Designing a minibinder for an Aerococcus YARHG domain-containing protein

Target, a YARHG domain-containing protein from Aerococcus (possibly a single domain of it): MPLAEAIALSDWERFWLKAAFERKAKQFQEEGYPEIRSQDIEAYFTTYAWKKEKPKRIRQKRQAVNALTANDYFDYAYLEASTLSVPKLDDMDISNLL

Starting binder, 78 residues: QSLLKDTTVLIKPLSKSPGISFLILFFPELVNKKVSLDEIEKVVKEALKKYKDYDVTVTPSRHPKYGPFAMVSLEKKQ

The predicted pose of the binder on its target:
């Protein structure tokens, strides 16, 4: 299964958004999702939320990151995971992720 | 015997750093079922014990809307 192509963030955008991604990841960790890291927050936006169009201004980008909820992330996670269904947990094969 | 072993799951890969991380999502079959976190961890670890070259960390959890899930990390043994 090929991964969806991510849009590129410029070095400037990444620099200005880094704290927002990290803050959101810490918020998710405090809510009980410690394995969802800042890179996963960034991927949500670059592969899914901003895939077709990203906000023009950096403030709008930060506001979108700040507004992301755990429910929003899980909606995306279930949508993305629909192609990696494992019929039986006991038979799970993750070789393609290694 | 646990019903979790026979349940269908979805896998959401997470970012690698270092090693491999992913979510195991039990939706929709277990959304409303009372399944202990210890049982989730046990069954997931058992399913992954075949990957003997890796240290496996399983963190079971529960989402208020989507129900039980597990966060998994595998890191290759040195």
């Amino acid at each position: 299964m090929p991964l969806a192509e991510a849009i590129a963030l410029s070095d400037w955008e990444r620099f200005w958004l880094k704290a927002a991604f990290e803050r959101k990841a810490k918020q998710f960790q405090e809510e009980g999702y410690p394995e969802i890291r800042s890179q996963d927050i960034e991927a949500y936006f670059t592969t899914y939320a901003w895939k077709k169009e990203k906000p023009k201004r950096i403030r709008q980008k930060r506001q979108a990151v700040n507004a992301l909820t755990a429910n929003d992330y899980f909606d995306y996670a279930y949508l993305e995971a629909s192609t990696l269904s494992v019929p039986k947990l006991d038979d799970m094969d993750i070789s393609n992720l290694l | 015997q646990s019903l979790l072993k026979d349940t269908t799951v979805l896998i959401k890969p997470l970012s690698k750093s270092p090693g491999i991380s992913f979510l195991i999502l039990f939706f929709p079959e277990l959304v409303n079922k009372k399944v202990s976190l210890d049982e989730i961890e046990k069954v997931v670890k058992e399913a992954l014990k075949k990957y003997k070259d890796y240290d496996v960390t399983v963190t079971p959890s529960r989402h208020p809307k989507y129900g039980p899930f597990a966060m998994v990390s595998l890191e290759k043994k040195q």

The site spans target helices and loops. Target Phe74, Ala77 and Tyr78 offer a hydrophobic helical face, while Glu35, Arg37 and Asp40 form a charged patch. A mostly looped stretch, target Leu84 to Leu98, makes backbone hydrogen bonds with the binder's N-terminal segment and presents Leu89, Met92 and Ile94 for packing.

All structures and binding effects here come from computation rather than measurement. Each mutant is made from, and compared with, the current lead, meaning the best design so far.

1. Does combining L10V, L14I, A47G and F69M improve predicted binding, or is it a liability? It's a major liability. In the starting binder, Leu10 rests against target Tyr78, Ala81 and Ser85, Leu14 against target Glu35 and Asp40, and Phe69 against target Tyr33 and Phe74; Ala47 only grazes the target. The mutant cannot be placed reliably, and no single substitution can be blamed.

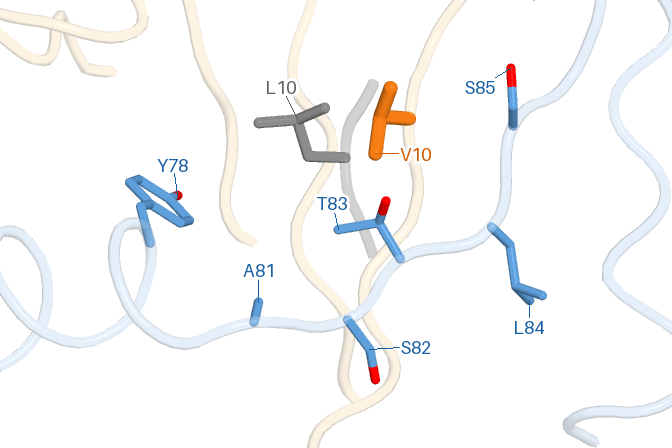
L10V near target Tyr78, Ala81 and Ser85, with the old side chain gray, the new one orange and target residues blue. Each close-up shows one of several predicted models, with close polar atoms joined by dashes; the description keeps to bonds found in a majority of the models.

2. Would the L25A mutant bind better or worse than the current lead? Neither; it is predicted to be about the same, and is not kept. Binder Leu25, on strand 2, touches target Phe74, Ala77 and Tyr78, whereas alanine reaches only Tyr78. Binder Leu23 picks up target Phe74 and Tyr78, which may compensate.

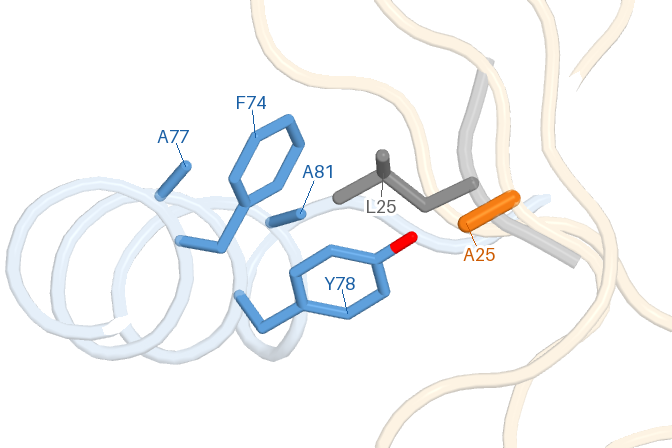
L25A beside target Phe74, Ala77 and Tyr78.

3. Weaker or stronger: the binder with Y51L? Neither, by prediction, so tyrosine stays. Binder Tyr51, in a loop, hydrogen-bonds to target Asp93 and the Ile94 backbone and lies against Ile94 and Leu98. Leucine retains only the Ile94 packing, suggesting that these hydrogen bonds add little net benefit.

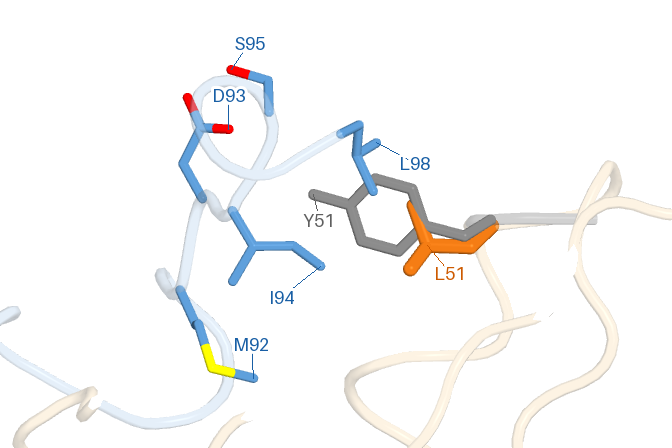
Y51L beside target Asp93, Ile94 and Leu98.

4. Does predicted binding rise after K5F, K12L, F27M and A47F? No, it falls steeply. In the current lead, Lys5 pairs with the backbone of target Leu89 and Asp90, and Lys12 hydrogen-bonds to target Tyr76 beside Glu80. Binder Phe27 and Ala47 make little or no target contact. Leucine cannot reproduce lysine's side-chain hydrogen bond, but without a dependable model of the complex the cause stays open.

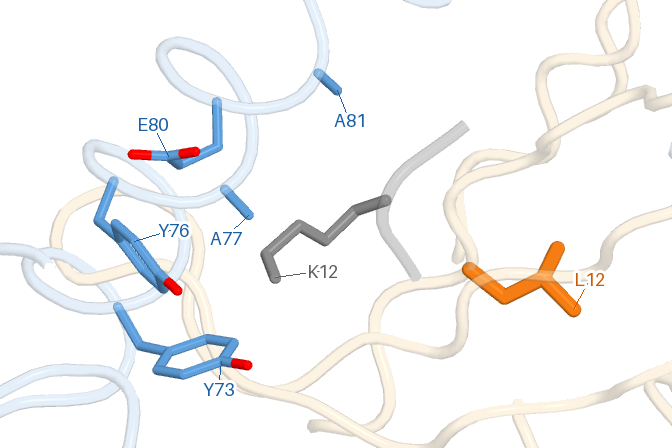
K12L, overlaid on the earlier design's pose, near target Tyr76, Ala77 and Glu80.

5. Does L25M improve binding, or is it a liability? It improves predicted binding, and this mutant becomes the current lead. Binder Met25 keeps leucine's contact with target Tyr78 but gives up Phe74 and Ala77, and binder Asp6 loses its salt bridge to target Lys88. Methionine is more flexible than leucine, but the contacts do not explain the gain.

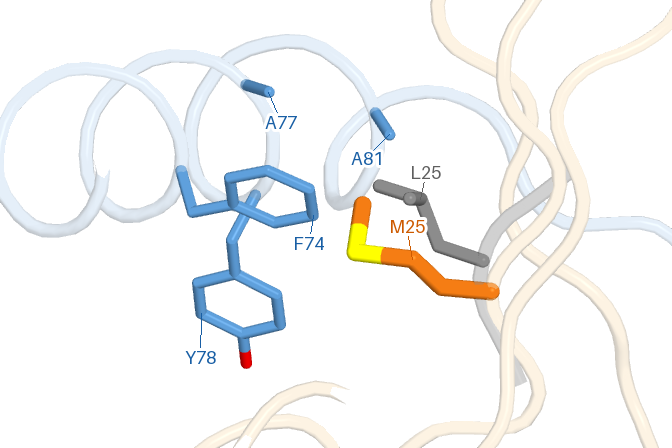
L25M beside target Phe74, Ala77 and Tyr78.

6. Would the L4Y mutant bind better or worse than the current lead? Better, in the prediction, so L4Y is carried forward with L25M. Either side chain at this loop position merely brushes target Leu89. Nearby, binder Lys5 gains a backbone hydrogen bond with target Asp90, and binder Val9 switches from target Val86 to Pro87. The benefit may be indirect, through how the loop settles.

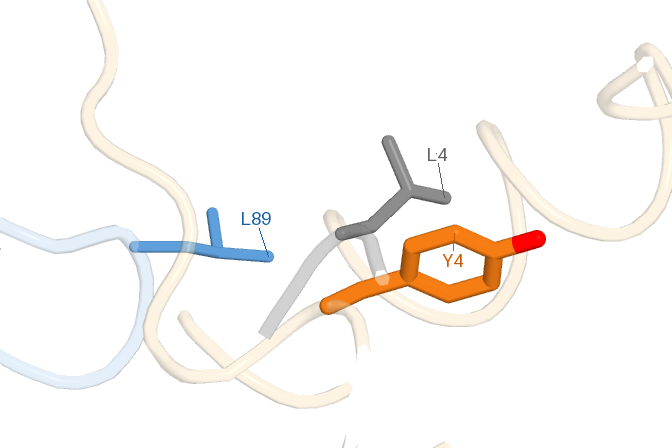
L4Y near target Leu89.

7. Weaker or stronger: the binder with T57S? Neither; computed binding is about level, and the current lead stands. On binder strand 3, neither threonine nor serine holds a lasting contact with the target, which probably makes the methyl group dispensable.

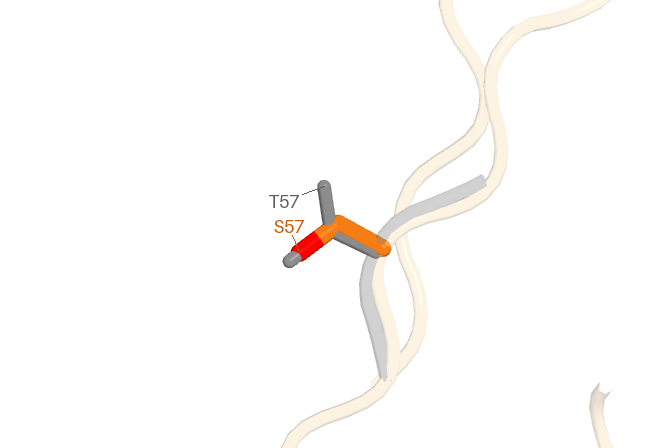
T57S, with no target residue close enough to draw.

8. Does predicted binding rise after L14K? No, it falls sharply. Binder Leu14, in the loop after strand 1, nestles against target Glu35 and Asp40. Lysine forms a salt bridge with Asp40 and a hydrogen bond to the Glu35 backbone. However, binder Ser15, Ser17 and Ser21 lose hydrogen bonds to target Asp40, Arg37 and Glu35, respectively. The charge pairing seems to come at the expense of the surrounding network.

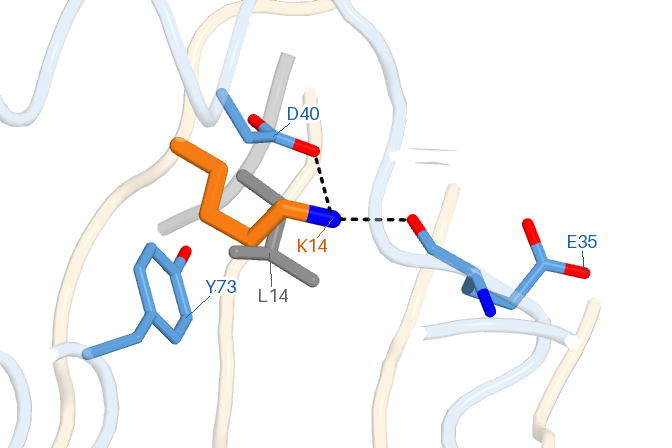
L14K beside target Glu35, Asp40 and Tyr73.

9. Does combining T7G, S15H, K65R and F69W improve binding, or is it a liability? It's a large predicted liability. Binder Gly7 keeps the backbone bond to target Leu89, Arg65 the salt bridge to target Asp75, and Trp69 the packing with target Tyr33 and Phe74. Binder His15 still bonds to target Asp40 and adds packing around it. Elsewhere, binder Lys5 loses its hold on target Asp90, and binder Leu14 on target Glu35, but the contacts do not clearly explain so large a drop.

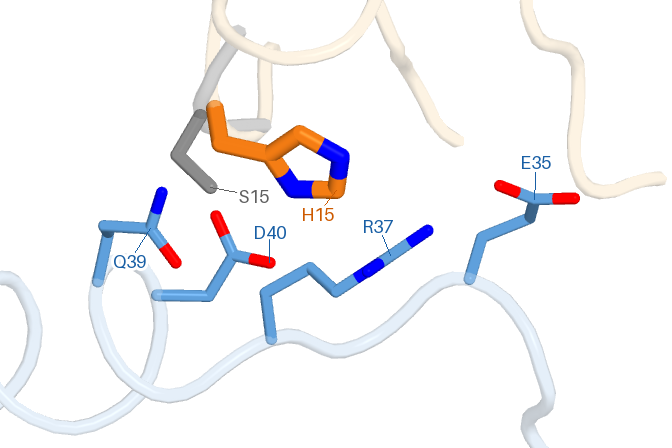
S15H beside target Arg37, Gln39 and Asp40.

10. Would the mutant with T8I, K12R, L14M and V43L bind better or worse than the current lead? Far worse, as modelled. Binder position 8 stays peripheral, Arg12 loses lysine's contact with target Ala77, Met14 trades target Glu35 and Asp40 for Ile36, and Leu43 only skims target Leu89, where valine packs. Binder Lys5, Thr7 and Val9 also lose backbone bonds to the target. That loosening may matter, though it cannot be traced to one substitution.

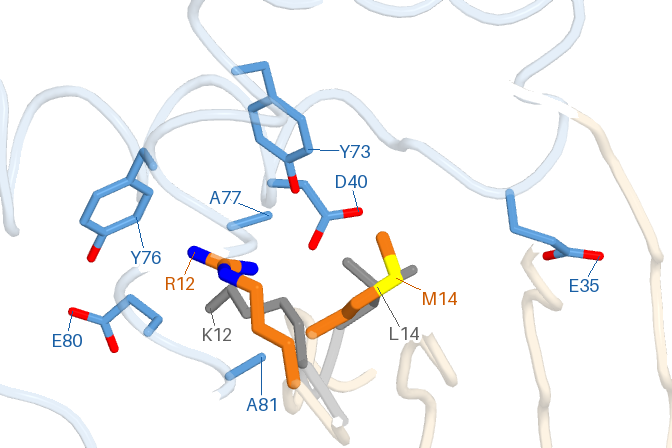
K12R and L14M near target Glu35, Asp40, Tyr76 and Glu80.

11. Weaker or stronger: the binder with V43I? Neither, according to the prediction, so valine remains. From binder helix 1, both side chains lean on target Leu89. Both are branched and hydrophobic, and the extra carbon apparently fits without adding anything useful.

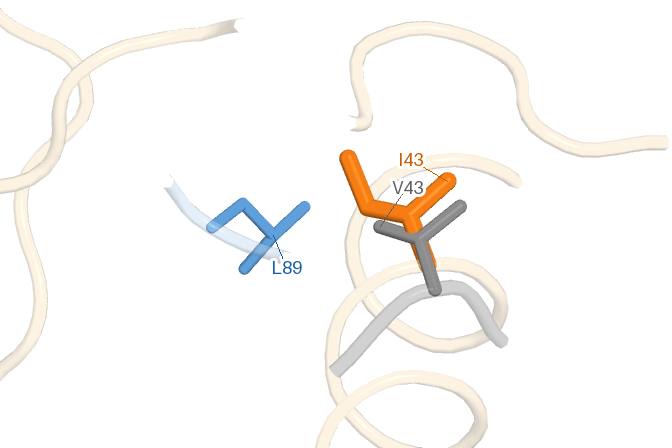
V43I beside target Leu89.

12. Does computed binding rise after L48R? No, it falls a long way. Binder Leu48, on helix 1, sits against target Met92 and Ile94. No trustworthy bound arrangement emerges for the mutant, so its contacts are unknown. A likely cause is the cost of putting a charge against these nonpolar side chains.

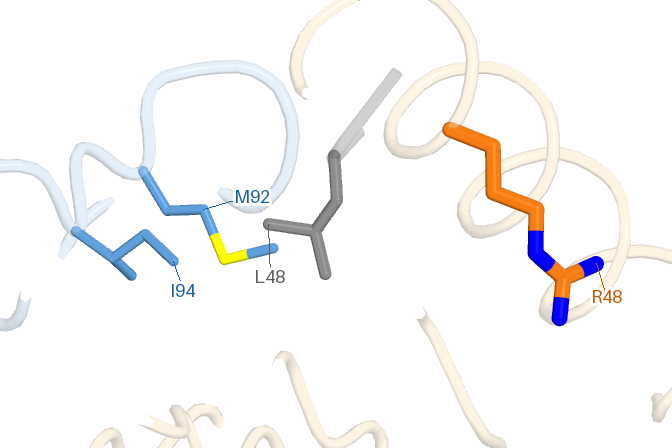
L48R, overlaid on the earlier design's pose, near target Met92 and Ile94.

13. Does H63N improve predicted binding, or is it a liability? Neither; it's neutral and is not adopted. Binder His63, in a loop, hydrogen-bonds to target Asn71 and touches Phe74. Asparagine does both and adds a bond to target Tyr33, so either polar side chain seems to serve.

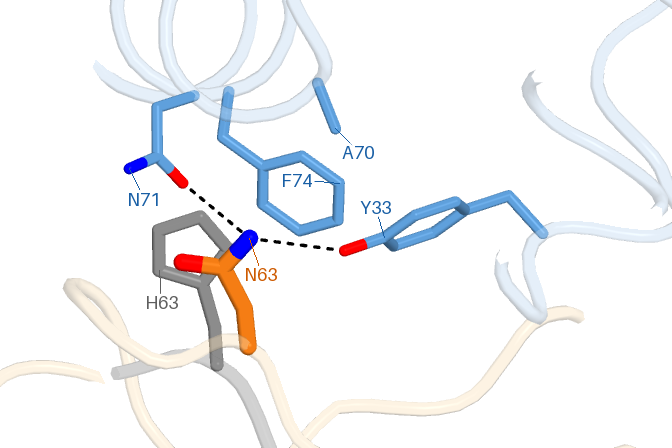
H63N beside target Tyr33, Asn71 and Phe74.

14. Would the mutant with T8E, M25L, T57S and M71L bind better or worse than the current lead? Better, by prediction, and all four substitutions are carried forward. Where binder Thr8 makes only glancing contact, Glu8 hydrogen-bonds to target Ser85 and meets Pro87 through packing and a backbone bond. Binder residue 25, leucine again, leaves target Ala77 and Tyr78 for Met92. On strand 4, binder Leu71 keeps target Tyr33 and Glu35 but drops Ile36. Binder Ser57, neutral when tried alone, still makes no lasting contact. Glu8 plausibly contributes, but its effect is not isolated.

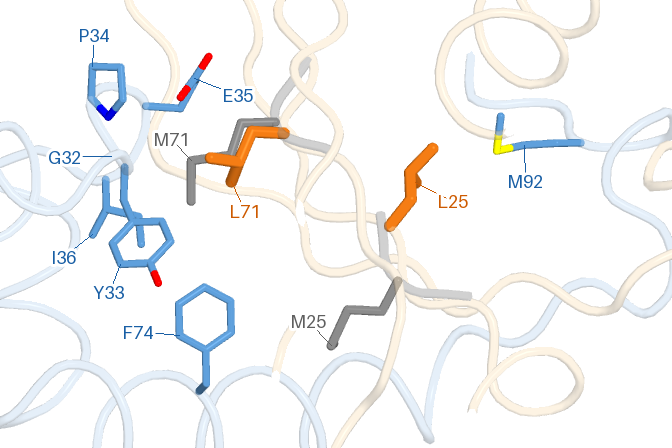
M71L and M25L with target Tyr33, Glu35, Ile36, Phe74 and Met92.

15. Weaker or stronger: the binder with L25V? Neither is expected, and leucine stays. Binder Leu25 now touches target Met92, while the shorter valine has no persistent target contact. That contact appears dispensable, perhaps because binder Ile11 and Leu48 also cover target Met92.

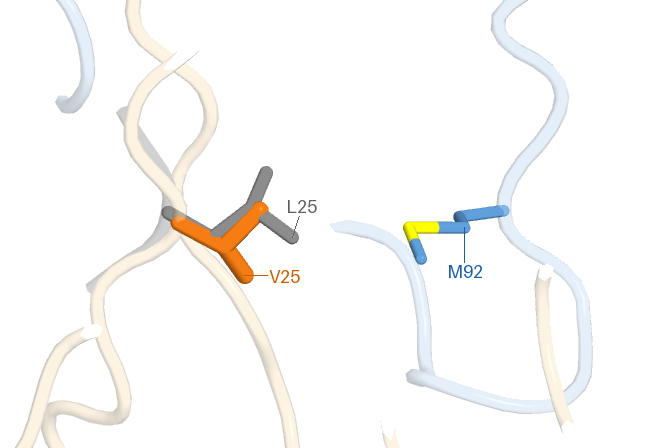
L25V near target Met92.

16. Does predicted binding rise after I11F? No, it falls. Binder Ile11, on strand 1, makes a backbone hydrogen bond with target Leu84 and fits against Leu84 and Met92. Phenylalanine loses that bond and exchanges target Met92 for Leu97, while binder Glu8 and Val9 lose contacts along target Ser85 to Pro87. The bulkier ring may push the paired segments out of alignment.

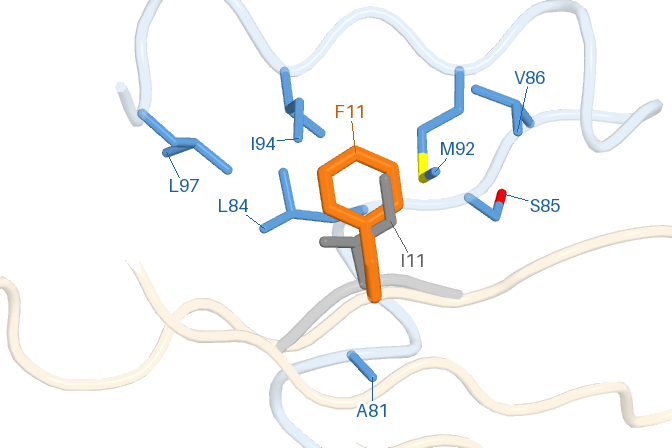
I11F among target Leu84, Val86, Met92 and Leu97.

17. Does L14R improve binding, or is it a liability? It's a severe liability in the prediction. Binder Leu14 contacts target Glu35, Ile36 and Asp40; arginine instead bonds to the Glu35 backbone and forms a salt bridge with Asp40. Binder Ser15 loses its backbone hydrogen bonds to target Arg37 and Asp40. As with lysine, a long cationic side chain appears to disturb the loop.

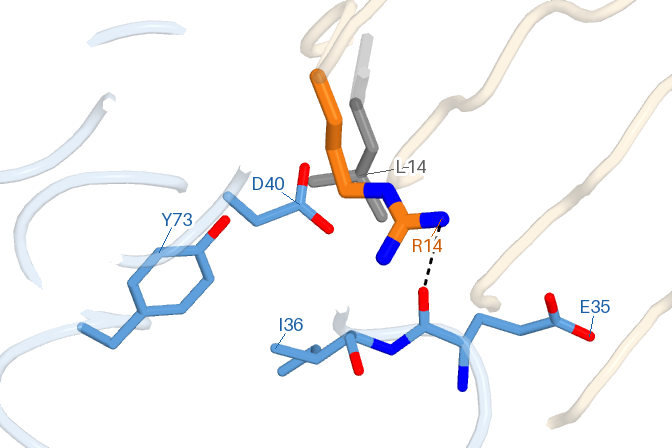
L14R beside target Glu35, Ile36 and Asp40.

The best design overall is mutant 14, which differs from the start by L4Y, T8E, T57S and M71L. It is predicted to bind far better than the starting binder, and its interface is modelled with confidence.

Final binder: QSLYKDTEVLIKPLSKSPGISFLILFFPELVNKKVSLDEIEKVVKEALKKYKDYDVSVTPSRHPKYGPFALVSLEKKQ

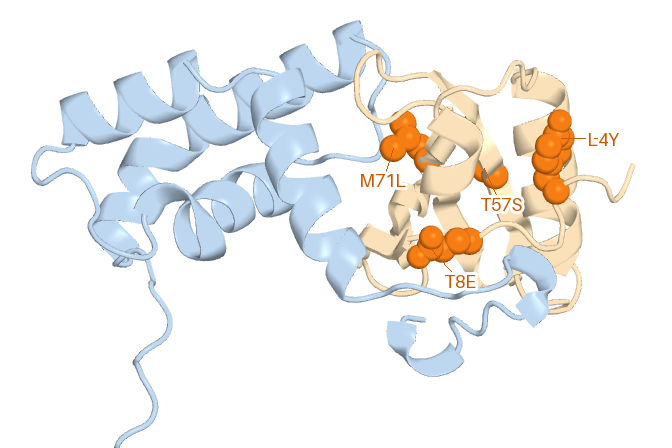
The final complex, with the target pale blue, the binder pale orange, and the L4Y, T8E, T57S and M71L side chains as orange spheres.

The predictions favor a binder whose residues 5 to 11 pair, backbone to backbone, with target Leu84 to Asp90. Within and beside that binder segment, they prefer isoleucine to phenylalanine at 11 and tyrosine to leucine at 4; glutamate at 8 is supported only as part of a combination. They also favor hydrophobic cover: binder Val43 on target Leu89, binder Leu48 on target Met92 and Ile94, and, in the final model, binder aromatics Phe26, Tyr66 and Phe69 around target Phe74. At the charged patch, they favor binder Leu14 beside a hydrogen-bonding Ser15.

There is predicted latitude at binder position 25 among the nonpolar residues tried, and for isoleucine at 43, leucine at 51, serine at 57 and asparagine at 63. The changes to avoid are arginine at 48, a bulky ring at 11, and lysine or arginine at 14, where a new salt bridge comes with lost neighboring hydrogen bonds and much weaker predicted binding.